# Minibinder variants against a Bacillota response regulator

The target is a response regulator from Bacillota, possibly a single domain of it.

Target sequence: MSLTSSQILSKGNSAKFIELIQRYNKGELVYPGVLIRKLGISQTQAYKVLDMLKEQGILEINYEVYCHECSQFKGPIYETFGKIPEELDCECCGVKLDPLNNSIVIYKMIAD

Starting binder sequence: SALEAAVRRVLDRADVTDPDELEVIIEIGRELFAAFSKEEQARASVEQLEQIGRVAIENWKIRFRIRQ

The two are predicted to dock like this:
Amino acid sequence: MSLTSSQILSKGNSAKFIELIQRYNKGELVYPGVLIRKLGISQTQAYKVLDMLKEQGILEINYEVYCHECSQFKGPIYETFGKIPEELDCECCGVKLDPLNNSIVIYKMIAD
Amino acid sequence: SALEAAVRRVLDRADVTDPDELEVIIEIGRELFAAFSKEEQARASVEQLEQIGRVAIENWKIRFRIRQ
Repeated sequence: MSLTSSQILSKGNSAKFIELIQRYNKGELVYPGVLIRKLGISQTQAYKVLDMLKEQGILEINYEVYCHECSQFKGPIYETFGKIPEELDCECCGVKLDPLNNSIVIYKMIAD
Repeated sequence: SALEAAVRRVLDRADVTDPDELEVIIEIGRELFAAFSKEEQARASVEQLEQIGRVAIENWKIRFRIRQ
């Protein structure tokens, strides 16, 4: 686990962050909202600490397709923006989706 | 930058005033724009940059408030 989270978080929150991240298995997704809720940190702190793990090769950016109409729909996940099909239909409601308007950046655990 | 200015205009229109939220949404906008090819970045219109701002707000809502 990264030794640099203490540059962003308090000592106590850094320990909790390390413990939380160690529970993730390779291939699982880490959302900043879970850090905010479990650690009580700011949105900026959550963003920065996950970006730090990406810089260190522990997390990798992927792209999750979502539908505005369904809001809770979790679509397919792509490893690069360019792999998202230019035309894709929401399986729930049939609305047309596209890479820019219907993707979110996510962090995938890639370290053992 | 032209991207940051465009995203800030979108944020102003959406009445987003919390500095913590502003900082994160602007960074998401930079992430989205960075995914474009260099040619697409060089040719981006003001309208496309503002659309990135709107998408950044939606990314923020999902990533920070909805998904767990």

All structures and binding effects described here come from computation, not from measurement.

## Near target N101 and Y47

Binder Q51, on helix 4, forms a hydrogen bond with N101 in a target loop. What does the mutation Q51Y do?

Computed binding goes down sharply, and the variant cannot be placed reliably on the target. A rigid aromatic ring may suit this spot less well than a slim, flexible amide. The starting design remains the template, the best design so far, on which the next trial is built.

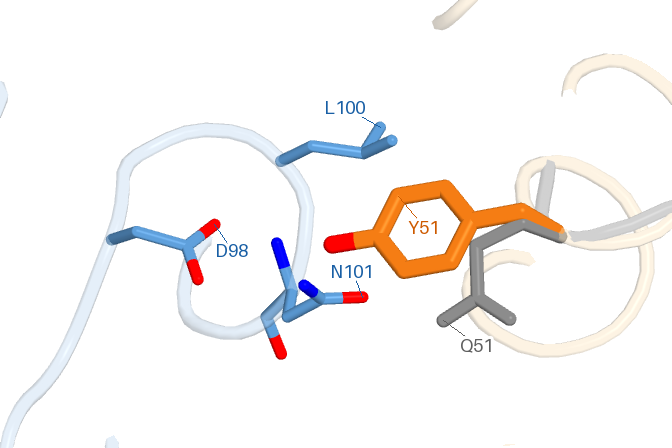
Q51Y laid onto the template's pose, with the old side chain in gray, the new one in orange, and target D98, L100 and N101 in blue. Only one of the repeated predictions is pictured each time, with dashes for its possible hydrogen bonds; a bond that most other predictions lack is treated as absent in the text.

On binder helix 2, E27 rests against target Y47. How does E27M fare?

Computed binding goes up by a large margin. M27 keeps the contact with target Y47 and also reaches target D51. The binder shifts, bringing its V24 against target Y47. Binder D20 gives up its contacts with target Q43 and the T44 backbone, and now leans on T44 and forms a salt bridge with target K48. Methionine probably covers the aromatic ring better while removing a negative charge near an acidic target residue. E27M joins the template.

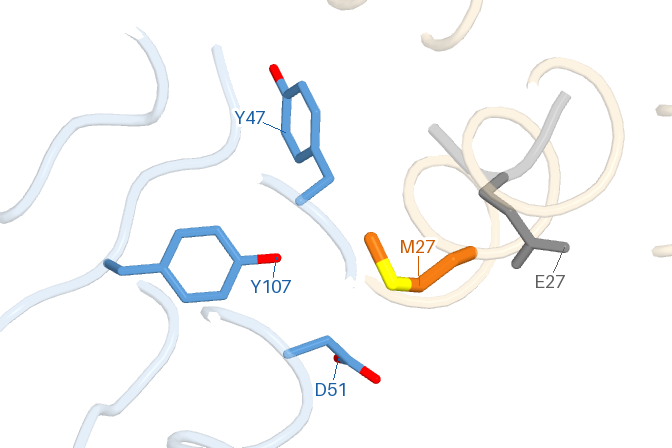
E27M beside target Y47, D51 and Y107.

## The stretch from target L100 to V105

In this template, binder I52 on helix 4 touches target L100. What follows from I52D?

The result is a steep fall in computed binding, with no dependable bound arrangement. Aspartate is short and charged, so it likely makes a poor partner for leucine and is costly to take out of water.

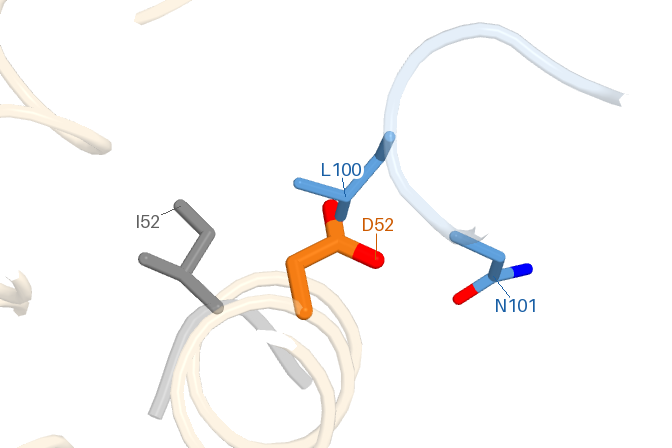
I52D laid onto the template's pose, near target L100 and N101.

Binder L32, within helix 2, sits against V105 on a target strand. Which way does L32P move computed binding?

It goes far down, and the binder's position becomes uncertain. Proline lacks the backbone NH that a helix uses for hydrogen bonding, so it probably distorts helix 2 as well as removing leucine's close fit.

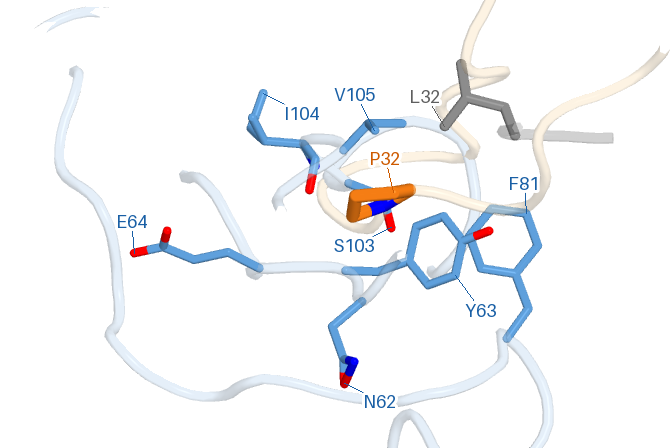
L32P overlaid on the template's pose, with target Y63, F81 and V105 among its neighbors.

The template still has I52 against target L100. What happens with I52E?

Computed binding drops heavily, and no clear binding mode emerges. Glutamate reaches one carbon farther than aspartate, so short reach alone seems unlikely to explain the result for I52D. Both put a charge where a nonpolar contact was.

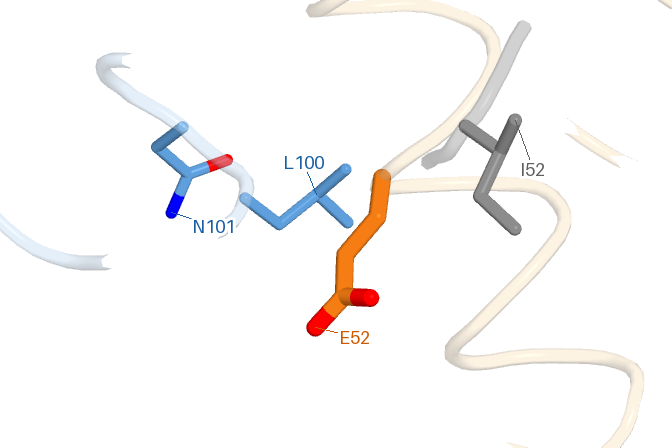
I52E on the template's pose, next to target L100 and N101.

Binder N59, on helix 4, hydrogen-bonds to the backbone of target S103 and V105 and lies against target I104. What is the effect of N59I?

Computed binding goes down a long way, leaving no trustworthy model of the complex. An asparagine amide can both donate and accept hydrogen bonds, which suits the exposed edge of a strand. Isoleucine's side chain can do neither, and any nonpolar contact it offers apparently fails to compensate.

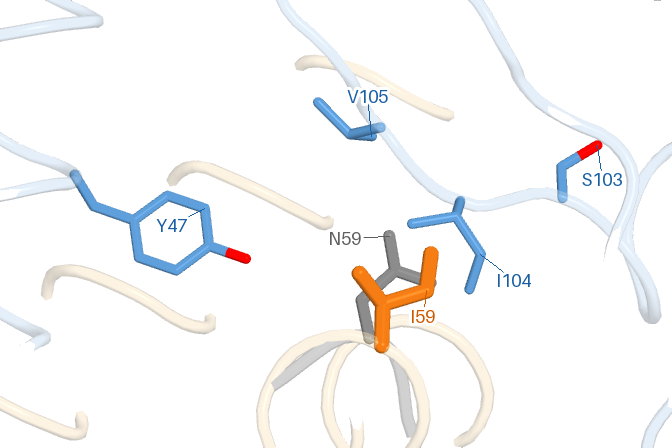
N59I laid onto the template's pose, by target Y47, S103, I104 and V105.

## Around target F81, L100 and S103

Binder A35, on helix 2, nestles against target Y63 and F81, and its backbone hydrogen-bonds to that of F81. How does A35W compare?

Computed binding is much lower. W35 still touches target F81, but the backbone bond and the contact with target Y63 are gone. Binder F36 also loses target F81 and binder Q51 loses target L100, although binder F64 gains target I36. The large ring probably holds apart surfaces that alanine allows to meet.

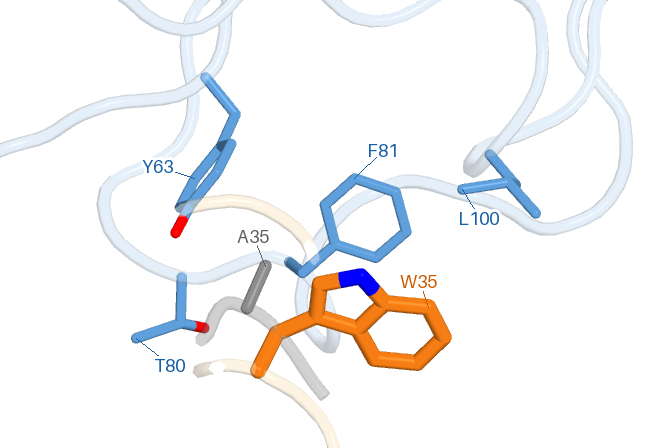
A35W with target Y63, T80, F81 and L100.

Binder I52, the neighbor of target L100, takes a positive charge in the next trial. What does I52K do?

It sends computed binding sharply down, and the binder finds no well-defined placement. Since charges of both signs fare badly, the position most likely needs a hydrophobic side chain.

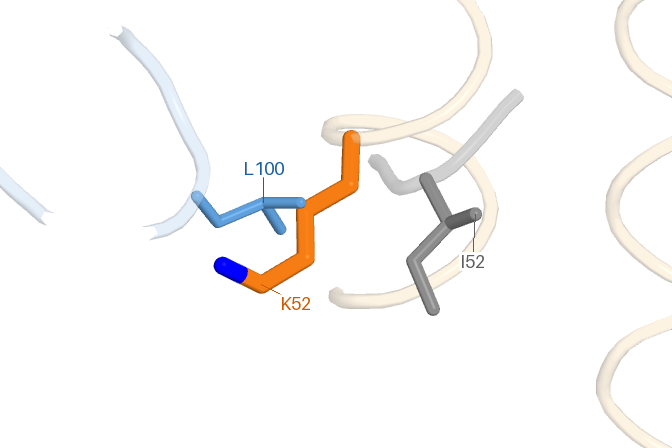
I52K overlaid on the template's pose, beside target L100.

Binder N59 bridges the backbone of target S103 and V105. How does computed binding respond to N59Y?

It falls steeply, and the complex is too uncertain for its contacts to be read. Tyrosine can form hydrogen bonds, but its hydroxyl sits at the far end of a bulky ring. Together with N59I, this suggests that the strand needs the particular size and geometry of asparagine.

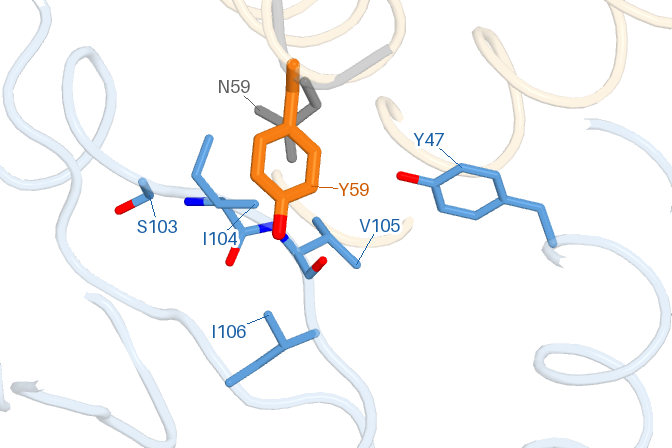
N59Y on the template's pose, with target Y47 and S103 through I106.

Binder F36, in the loop after helix 2, contacts both F81 and L100 of the target. What comes of F36W?

Computed binding goes down markedly. W36 keeps only target L100, and binder I52 and V55 both lose their hold on that residue. Farther away, binder F64 picks up target P32 and Y47. The larger ring seems to disrupt the hydrophobic cluster around target L100.

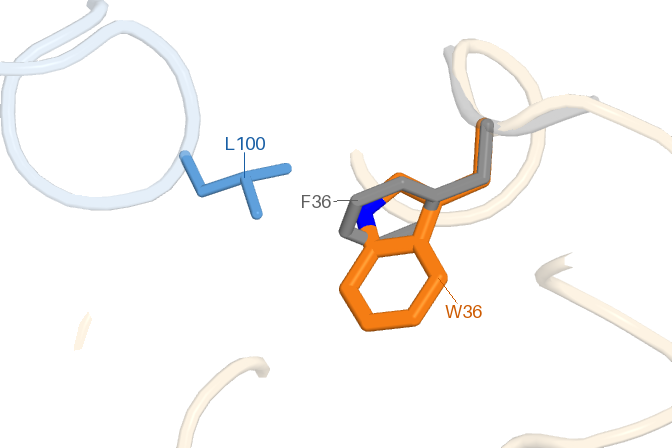
F36W near target L100, with the old binder laid onto the new pose.

The template's L32 makes a nonpolar contact with target V105. Where does L32Y take computed binding?

It goes down, though less than with proline. Y32 touches target Y63, F81, L100, S103 and V105, and hydrogen-bonds to both the backbone and side chain of S103. Binder I62 also gains target F73. However, binder I28 and E31 lose target V105, and binder A35 loses target Y63. Tyrosine may win its contacts at the expense of its neighbors, whereas leucine fits among them.

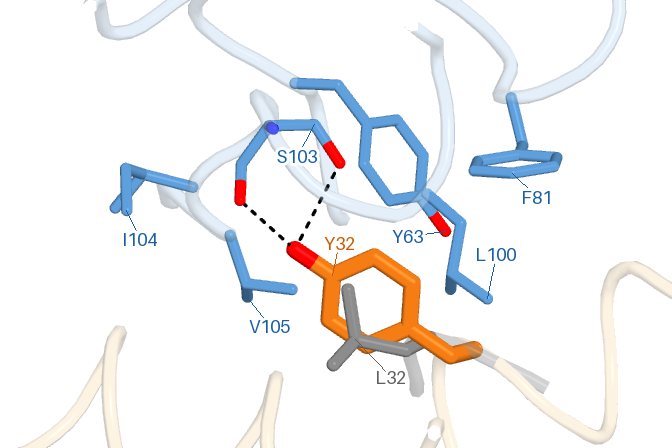
L32Y among target Y63, F81, L100, S103, I104 and V105.

## Along binder helix 4

Binder W60 lies across Q43, T44 and Y47 of a target helix and has a backbone hydrogen bond with that Q43. What does W60S change?

Computed binding drops a great deal, and no convincing bound structure is predicted. Serine is far too small to cover the same surface, so the loss of tryptophan's broad contact is the likely cause.

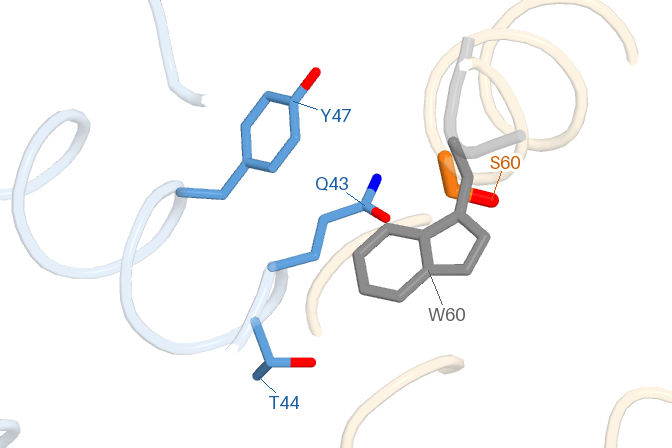
W60S facing target Q43, T44 and Y47.

Binder R65 leans on target F73. How does R65K fare?

Computed binding stays about level. K65 only grazes target Y31 and F73, which suggests that the arginine contact contributes little. The template keeps R65.

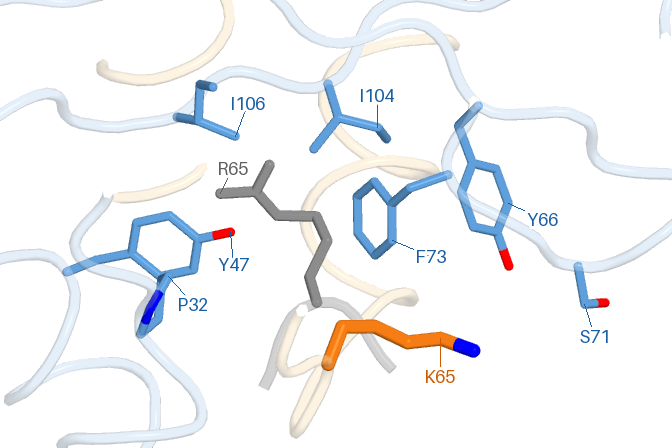
R65K with surrounding target residues, including Y66, S71 and F73.

With M27 in the template, binder Q51 touches target L100 as well as hydrogen-bonding to target N101. What does Q51Y do in this setting?

Once more, computed binding goes far down. This time the variant can be placed, and Y51 keeps both the contact with target L100 and the bond to target N101. The contacts do not explain the loss, but glutamine is preferred on both templates.

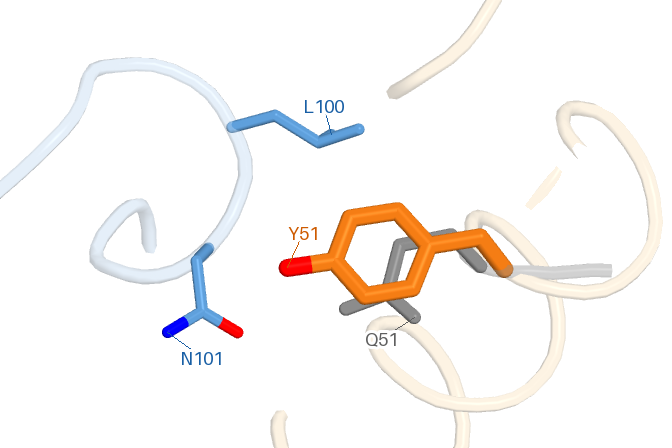
Q51Y next to target L100 and N101.

## Binder helix 2 and the C-terminal part of helix 4

Binder E31, on helix 2, forms a salt bridge with target K54 and lies close to the acidic target residues D51 and E55. It also touches target I61 and V105 and has a backbone hydrogen bond with target Y63. What happens with E31H?

Computed binding goes up. H31 hydrogen-bonds to target D51, rests against target K54, and keeps the contacts with target I61, V105 and Y63. The salt bridge is lost, but replacing charge repulsion with a hydrogen bond probably outweighs it. The template now carries E27M and E31H.

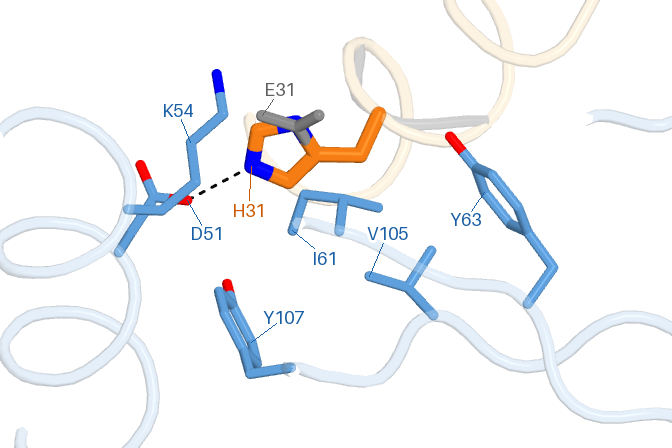
E31H amid target D51, K54, I61, Y63, V105 and Y107.

In this template, binder F64 on helix 4 just brushes target P32 and G33. Which way does F64G move computed binding?

It goes up. G64 makes a backbone hydrogen bond with target Q43. Binder L32 gains target Y63 and binder R63 bonds to the backbone of target V105, while binder I28 loses target V105 and binder I62 loses target I104. Glycine usually destabilizes a helix, but removing a bulky, little-used ring may let this one settle more favorably against the target. F64G is carried into the template.

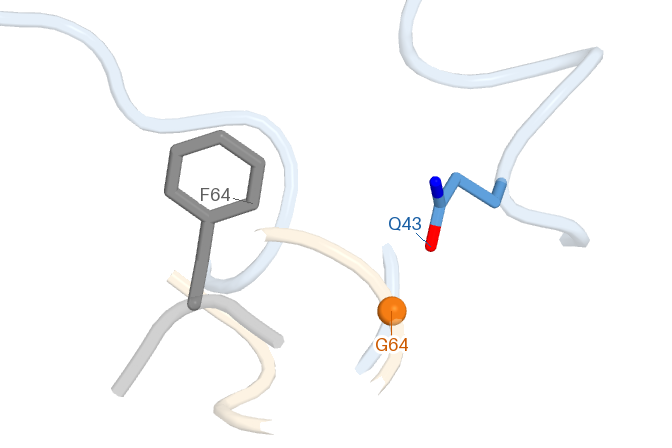
F64G near target Q43, with the old binder laid onto the new pose.

Binder R65 now makes only a glancing contact with target Y66. What does the charge reversal R65E do?

Computed binding is essentially unchanged. E65 has no persistent contact with the target, so, as with lysine, the position appears to matter little to the interface. The template retains R65.

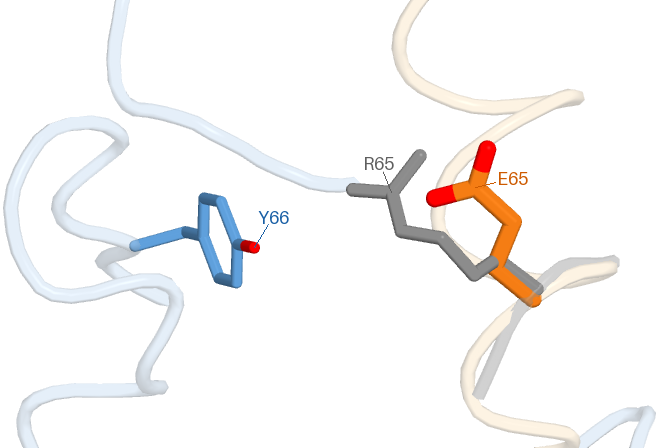
R65E beside target Y66.

## The interface as a whole

The best design combines E27M, E31H and F64G. Its computed binding is far above that of the starting design, and its interface is predicted with confidence.

Final binder sequence: SALEAAVRRVLDRADVTDPDELEVIIMIGRHLFAAFSKEEQARASVEQLEQIGRVAIENWKIRGRIRQ

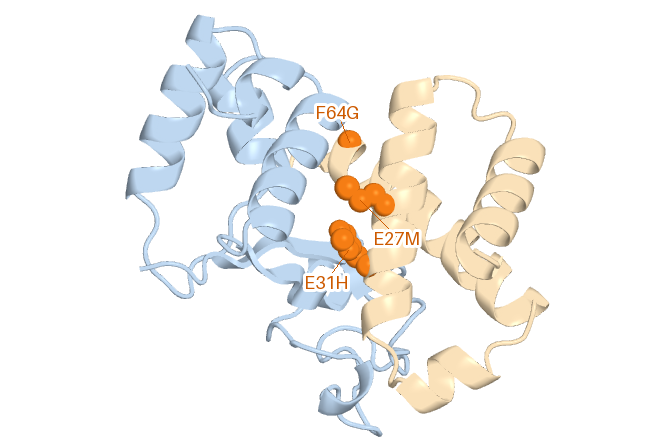
The whole final complex, with the target in pale blue, the binder in pale orange and the mutated positions E27M, E31H and F64G as orange spheres.

On binder helix 2, the predictions favor methionine at 27 against target Y47 and histidine at 31 as a hydrogen-bond partner for target D51. Glutamate does less well at both positions, probably because of nearby negative charge. The binder's D20 and E23 pair with target K48 in the model, though no trial tests them.

Around target Y63, F81, L100 and V105, the predictions favor nonpolar binder side chains of matching size: leucine at 32, a small alanine at 35, phenylalanine at 36 and isoleucine at 52. On helix 4, they favor glutamine at 51 beside target N101, asparagine at 59 to bond with the target strand, and a broad tryptophan at 60 against the target helix. Glycine is preferred to phenylalanine at binder position 64, and position 65 tolerates either charge.

The binder changes to avoid, by these predictions, are a charge at 52, proline at 32, bulkier aromatic residues at 32, 35, 36 or 51, and loss of the N59 amide or the W60 ring.